A tryptophan on an exposed strand, the second of an adjacent pair, lies at the center of the site that this antibody Fv addresses on a cyanobacterial NfeD-like C-terminal domain-containing protein. All structures and binding effects described here are computer predictions, with no laboratory measurement behind them.

Target sequence: MFIFQNPSDRRAIVEETIRPNHSGRVRFQGSWWFARCMADITIEPGEEVCVVGHQGITLLVEPSLVLTSGKN

Starting design: VH: QVQLVQSGAEVKKPGSSVKVSCKASGYNFLYNLTHWVRQAPGQGLEWIGWILLLFDLTEYNEKFKGKATITADESTNTAYMELSSLRSEDTAVYYCARGEGTEYIDYWGQGTLVTVSS VL: DIQMTQSPSTLSASVGDRVTITCRSSQSLLNSYGNNYLEWYQQKPGKAPKLLIYKASTLQSGVPARFSGSGSGTEFTLTISSLQPDDFATYYCFQTESYPRTFGQGTKVEVK

The two are predicted to dock like this:
Amino acid sequence: MFIFQNPSDRRAIVEETIRPNHSGRVRFQGSWWFARCMADITIEPGEEVCVVGHQGITLLVEPSLVLTSGKN
Amino acid sequence: QVQLVQSGAEVKKPGSSVKVSCKASGYNFLYNLTHWVRQAPGQGLEWIGWILLLFDLTEYNEKFKGKATITADESTNTAYMELSSLRSEDTAVYYCARGEGTEYIDYWGQGTLVTVSS
Amino acid sequence: DIQMTQSPSTLSASVGDRVTITCRSSQSLLNSYGNNYLEWYQQKPGKAPKLLIYKASTLQSGVPARFSGSGSGTEFTLTISSLQPDDFATYYCFQTESYPRTFGQGTKVEVK
């Protein structure tokens, strides 16, 4: 059973780059955690991610979506 | 401030068991590993295992499976390690220690001496 | 299990000396992401260990700059650039690349 019921409890900030098929590192709930993203993207330090699961003690994260209404 | 305060020294007979406690304060116990490490007299350090309450996970050094049982109580922020079927070679100082999240150990308890003698 | 072997086992030194301690692992500690999962701890008699360095070369907050770590793969070095009285202690390397986590046997740095 996942414990991630409240969206604010899932927030993490990338501290070491998360590359495709590679773990990076995030600051989550005041501590350091290994994290990986299953999507084929790179997430840079300072970016906000959402914890969506885990594999052992490694967090699974996704980028926080930013919807823009801008032209182009 | 981060603290880990362990229960006091124990003197035990062979064949008995002991349960060492480790009370955590000053941090979120749920989100940080708690490790157990032992040091026999005049010897080096040995890693026993850890518990992570967030995911209800434990990991043990195979050498200590069947000897050590690591548990924790979130309501009291206390970790426990029980050693069963004690023998004289189990005589050691037992440390609990905090992982910085799931990474390096940055804070240690004061240690609990367990002495096993007939 | 990854065996960790430190050298020397005992080292006699004077205040002001440059001290070098080595740690060799039986398997690479370099993970697939380019990090070396090797830590250095200091322990004084009757006291719990204290973290000095993690990821082979990252100095823990509050640790004096005279401590440094280097190395990669299977060979690692802890260096104290100018030994101070507070540095007489036993030093342990610790690998966290694989289970079980394992310590080196320790290096005692004692007064000459």
């Amino acid at each position: 059973m996942f414990i991630f019921q409240n969206p604010s409890d899932r927030r993490a900030i990338v501290e070491e780059t998360i590359r495709p098929n590679h773990s990076g590192r995030v600051r989550f709930q005041g501590s350091w955690w290994f994290a990986r993203c299953m999507a084929d993207i790179t997430i840079e330090p300072g970016e906000e991610v959402c914890v969506v699961g885990h594999q052992g003690i490694t967090l699974l994260v996704e980028p926080s979506l930013v919807l823009t209404s801008g032209k182009n | 401030q981060v603290q880990l305060v362990q229960s006091g020294a124990e003197v035990k007979k062979p064949g008995s068991s002991v349960k060492v406690s480790c009370k955590a304060s000053g941090y979120n116990f749920l989100y940080n590993l708690t490790h157990w490490v032992r040091q026999a007299p005049g010897q080096g350090l040995e890693w026993i295992g850890w518990i992570l309450l967030l995911f209800d996970l434990t990991e043990y050094n195979e050498k200590f499976k069947g000897k050590a049982t690591i548990t924790a109580d979130e309501s009291t922020n206390t970790a426990y390690m029980e050693l069963s079927s004690l023998r004289s070679e189990d005589t050691a100082v037992y440390y609990c220690a905090r992982g910085e999240g799931t990474e390096y150990i940055d804070y240690w308890g004061q240690g609990t001496l367990v002495t096993v003698s007939s | 299990d990854i065996q960790m072997t430190q050298s020397p086992s005992t080292l006699s030194a004077s205040v002001g000396d440059r001290v070098t301690i080595t740690c060799r692992s039986s398997q690479s500690l370099l993970n697939s992401y380019g990090n070396n999962y090797l830590e250095w701890y200091q322990q004084k008699p009757g006291k719990a260990p204290k973290l000095l360095i993690y990821k082979a070369s990252t100095l823990q907050s509050g640790v004096p700059a005279r401590f440094s770590g280097s190395g990669s793969g299977t060979e690692f070095t802890l260096t104290i650039s100018s030994l101070q009285p507070d540095d007489f202690a036993t030093y342990y390397c610790f690998q966290t690349e694989s289970y079980p986590r394992t310590f080196g046997q320790g290096t005692k740095v004692e007064v000459k």

Numbering is sequential along each chain. H: and L: mark heavy- and light-chain residues, and target residues have no prefix. Initially, CDR-H1 and CDR-H2 pack around the central tryptophan, W33, while CDR-H3 runs along W32 and forms salt bridges with R25 and R27. The light chain reaches E16, H22, S23 and F34. Each variant is made from, and compared with, the best design so far.

The variant combining H:Y31D and L:Y33H is predicted to bind more weakly. H:Y31 originally packs against F28, Q29 and W33, while L:Y33 lies against H22 and S23 and hydrogen-bonds to the S23 backbone. The variant has no reliable pose, so the two effects cannot be separated, and the starting design stays.

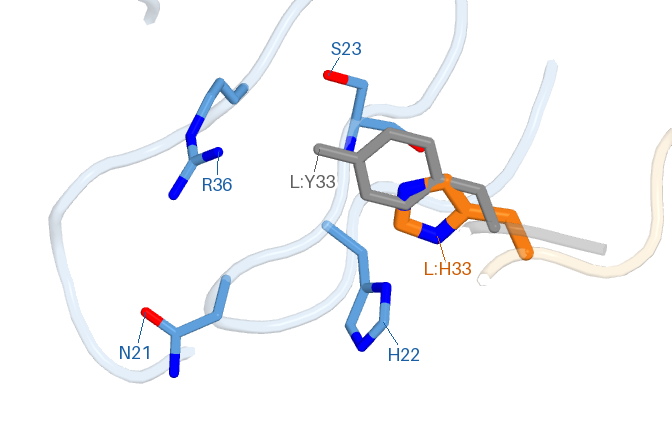
L:Y33H near N21, H22, S23 and R36, overlaid on the earlier pose, with the old side chain gray, the new one orange and target residues blue. Throughout, dashed lines are the polar contacts of just the one model drawn; the text follows the consensus of the predictions, so the two can differ.

With H:L57E and L:S32D, predicted affinity increases. In CDR-H2, H:E57 keeps the leucine's contact with G56 and adds I57, which H:F55 now also reaches. L:D32 only grazes H22, as the serine did, and H:Y104 loses its hydrogen bond to W32. Closer packing around I57 may contribute, but neither mutation is tested alone. Both are carried forward.

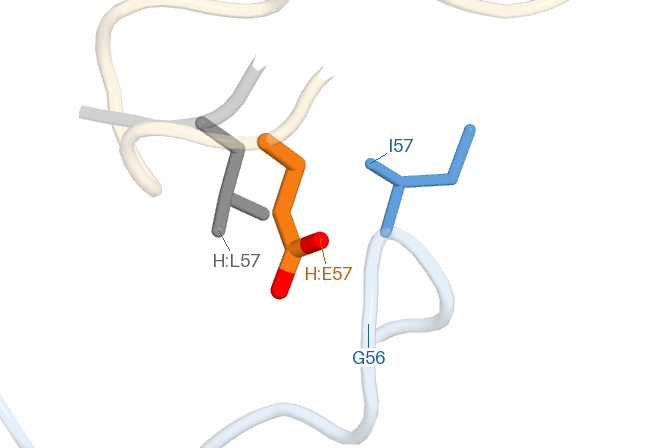
H:L57E beside G56 and I57.

Introducing H:F55D with L:Y33R decreases predicted affinity sharply. Beforehand, H:F55 covers W33, H54, I57 and L59, and L:Y33 packs against R19 and hydrogen-bonds to the T17 and S23 backbones. No dependable pose emerges. A carboxylate on a largely nonpolar patch and an arginine near R19 are both plausible liabilities, and the pair is dropped.

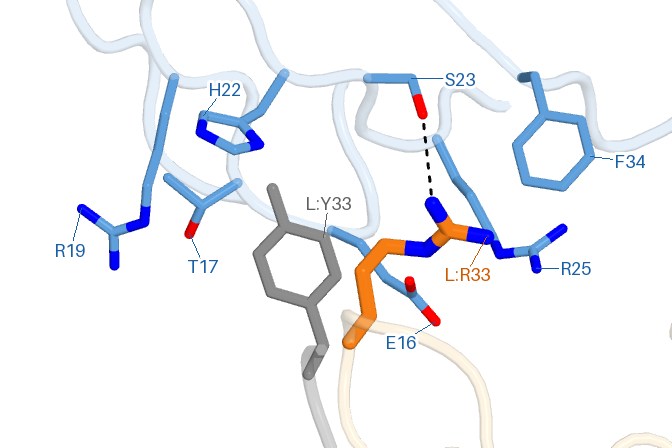
L:Y33R among E16, T17, R19, H22, S23, R25 and F34.

L:Y33H alone leaves predicted affinity essentially unchanged and is not retained. Histidine keeps the S23 backbone hydrogen bond, gives up the one to T17, and hydrogen-bonds to R19 where tyrosine packed. L:D32 also gains packing and a hydrogen bond with H22. This tolerance suggests that H:Y31D caused the earlier decrease, although the background has since changed.

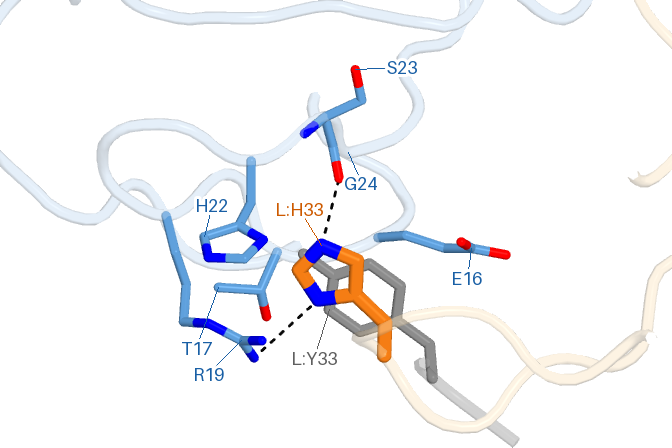
L:Y33H with E16, T17, R19, H22, S23 and G24.

The L:Y33N variant is predicted to bind more tightly and becomes the best design so far. Asparagine abandons the tyrosine's hydrogen bonds and R19 packing, merely brushing S23, while H:L33 gains contact with I57. The local contacts do not explain the gain; a smaller CDR-L1 residue may let the heavy chain settle better.

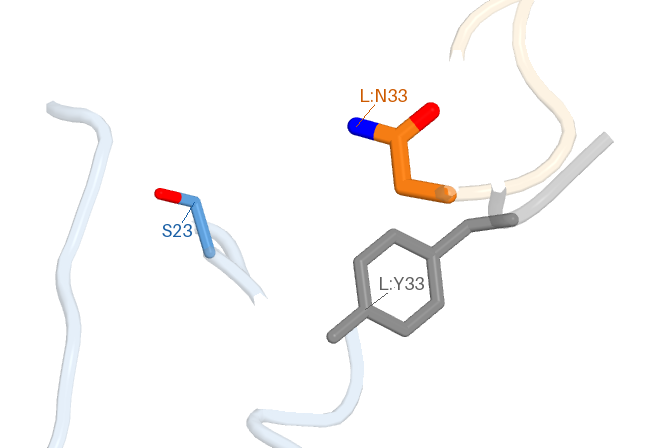
L:Y33N near S23, with the old binder overlaid on the new pose.

H:F55I produces a large decrease in predicted affinity and is discarded. Isoleucine keeps H54 and I57 and picks up F2, but loses W33 and L59. H:L33 and H:E57 also lose their packing on the G56–I57 loop, although H:N32 gains a hydrogen bond to S31. Hydrophobicity alone seems insufficient, probably because a short, branched side chain cannot span the patch as the ring does.

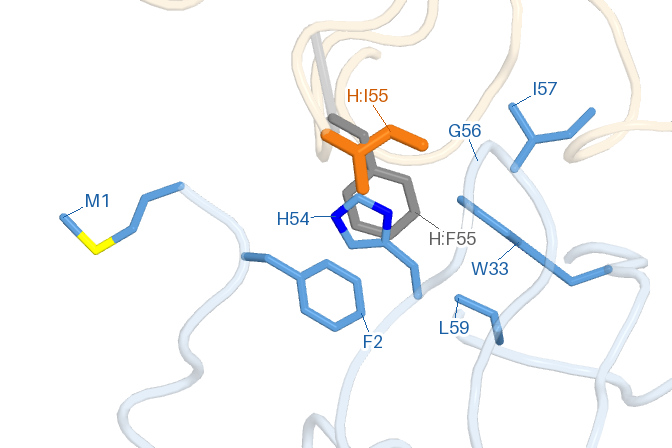
H:F55I with M1, F2, W33, H54, G56, I57 and L59.

Predicted affinity holds steady with H:L54V. Leucine packs against F2 and W33, whereas valine makes only glancing contact with I3, F4 and W33. This CDR-H2 position appears less demanding than its neighbor, and the leucine stays.

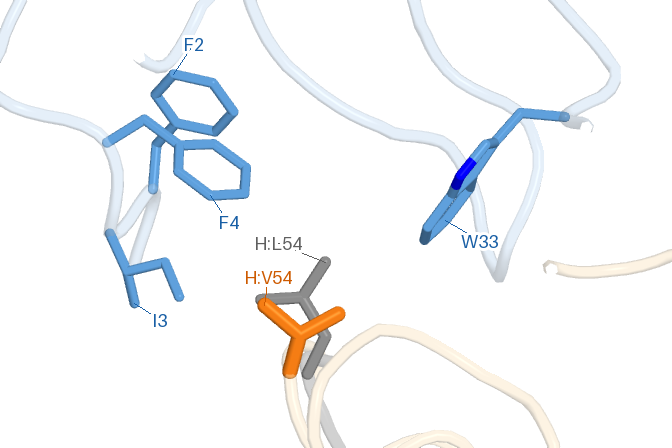
H:L54V near F2, I3, F4 and W33.

The H:G101L variant is predicted to bind much more weakly. In CDR-H3, the glycine lightly touches S31, W32 and W33. Leucine packs against W33, but H:T102 loses both its own W33 contact and its backbone hydrogen bond with W32, and H:E100 loses S31. The added bulk likely pries the loop from the strand, so glycine is kept.

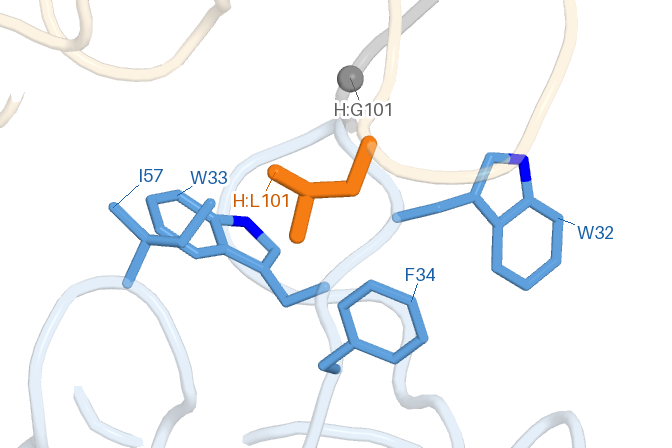
H:G101L with W32, W33, F34 and I57, the old binder overlaid on the new pose.

With H:Y31N, predicted affinity decreases steeply. The tyrosine now packs against F4, Q29 and W33, whereas asparagine only skims Q29, S31 and W33. H:E100 also loses S31, and a new hydrogen bond from L:Y37 to E16 does not compensate. A small amide apparently cannot replace the ring's broad surface, and H:Y31 remains.

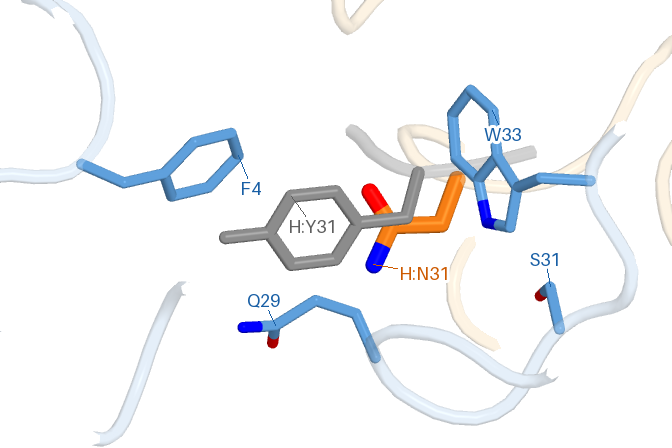
H:Y31N beside F4, Q29, S31 and W33.

Together, H:E100K and H:T102Y give a variant predicted to bind far more weakly, and neither is adopted. H:E100 had formed a salt bridge with R27 and packed against S31, while H:T102 paired with the W32 backbone and touched W33 and I57. The new pose is too uncertain to interpret. Lysine could repel R27 and tyrosine could crowd the strand, but their shares are unknown.

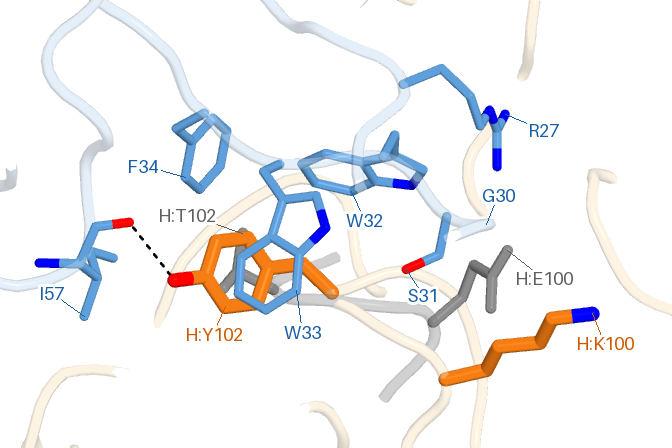
H:E100K and H:T102Y with R27, G30, S31, W32, W33, F34 and I57.

H:G101D decreases predicted affinity greatly and is set aside. No reliable pose shows what replaces the glycine's light contact with S31, W32 and W33. Because nonpolar and acidic replacements both fare poorly, the likely constraint is limited space or a backbone shape that requires glycine.

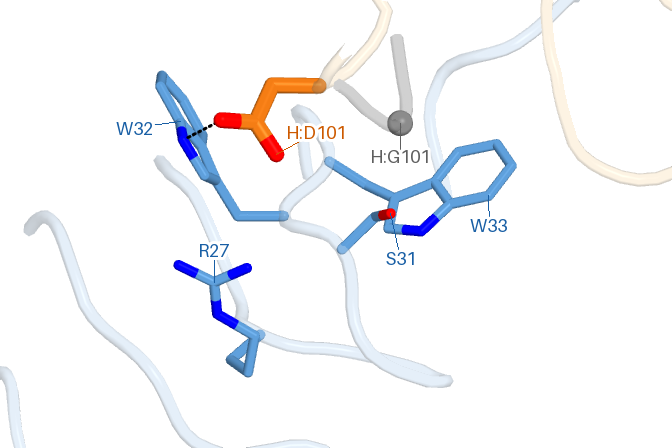
H:G101D near R27, S31, W32 and W33.

Predicted affinity increases with H:N32H, which is carried forward. At this stage the CDR-H1 asparagine only just reaches S31, and histidine does the same, so the contacts leave the improvement unexplained.

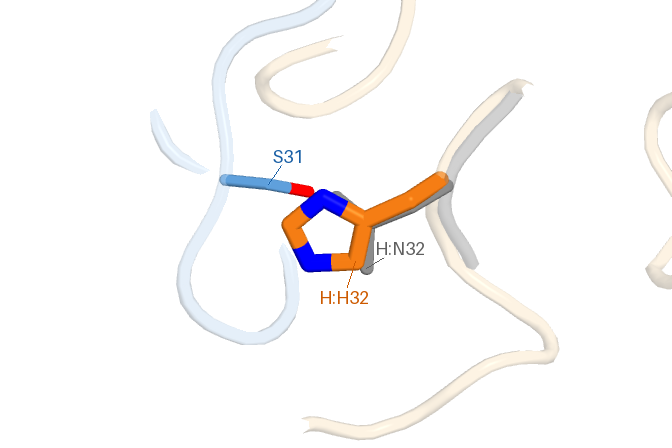
H:N32H next to S31.

The H:E103M variant is predicted to bind more tightly and becomes the best design so far. Methionine preserves the glutamate's packing against R25, W32 and F34 but gives up the R25 salt bridge. A flexible nonpolar chain probably suits these aromatic neighbors better than a carboxylate, which is costly to strip of water.

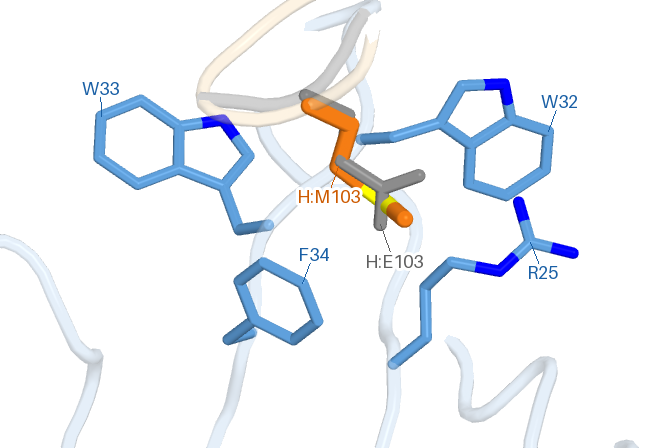
H:E103M among R25, W32, W33 and F34.

H:Y31K brings a large decrease in predicted affinity and is not kept. The tyrosine packs against F4, Q29 and W33 and makes a backbone hydrogen bond to S31; lysine has only faint contact with Q29, S31 and W33. New hydrogen bonds from H:T102 to F34, L:D32 to R19 and L:Y37 to E16 do not offset this. As with asparagine, lost ring packing is the likely cause.

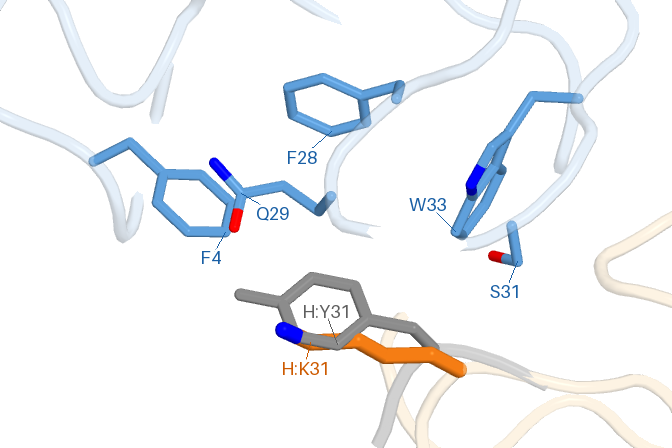
H:Y31K with F4, F28, Q29, S31 and W33.

With H:F55M, the Fv is predicted to bind more weakly, so phenylalanine stays. Methionine retains W33, H54 and I57 but loses L59. The decrease is milder than isoleucine caused in an earlier background, consistent with a longer chain covering more of the patch.

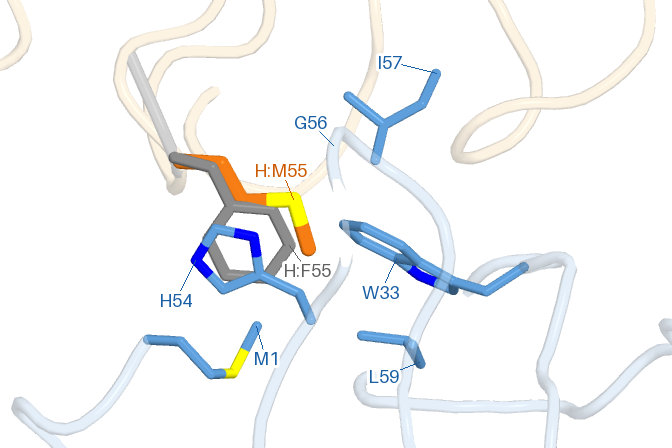
H:F55M with M1, W33, H54, G56, I57 and L59.

The best design overall carries H:N32H, H:L57E, H:E103M, L:S32D and L:Y33N. It is predicted to bind much more tightly than the starting design, with a confidently modelled interface.

Final design: VH: QVQLVQSGAEVKKPGSSVKVSCKASGYNFLYHLTHWVRQAPGQGLEWIGWILLLFDETEYNEKFKGKATITADESTNTAYMELSSLRSEDTAVYYCARGEGTMYIDYWGQGTLVTVSS VL: DIQMTQSPSTLSASVGDRVTITCRSSQSLLNDNGNNYLEWYQQKPGKAPKLLIYKASTLQSGVPARFSGSGSGTEFTLTISSLQPDDFATYYCFQTESYPRTFGQGTKVEVK

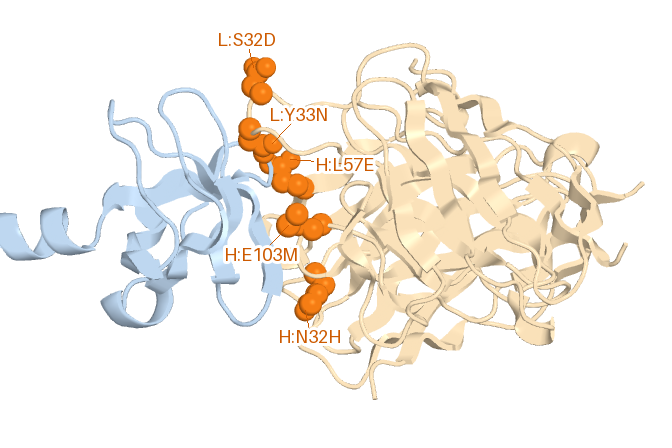
The whole final complex, with the target pale blue, the binder pale orange and side chains that differ from the start as orange spheres.

The predictions favor aromatic rings around W33: tyrosine at H:31, reaching F4 and Q29, and phenylalanine at H:55, spanning H54, I57 and L59. They favor glycine at H:101, with H:T102 paired to the W32 backbone, and nonpolar methionine at H:103 against W32 and F34. The H:E100–R27 and L:K55–E16 salt bridges persist, though neither is tested alone. At the margins, histidine at H:32, a small polar residue at L:33 and the acidic pair H:E57 and L:D32 are preferred, while H:54 tolerates valine. The changes to avoid are replacing either ring with a nonaromatic residue, adding bulk at H:101, and combining a charge reversal at H:100 with a large residue at H:102.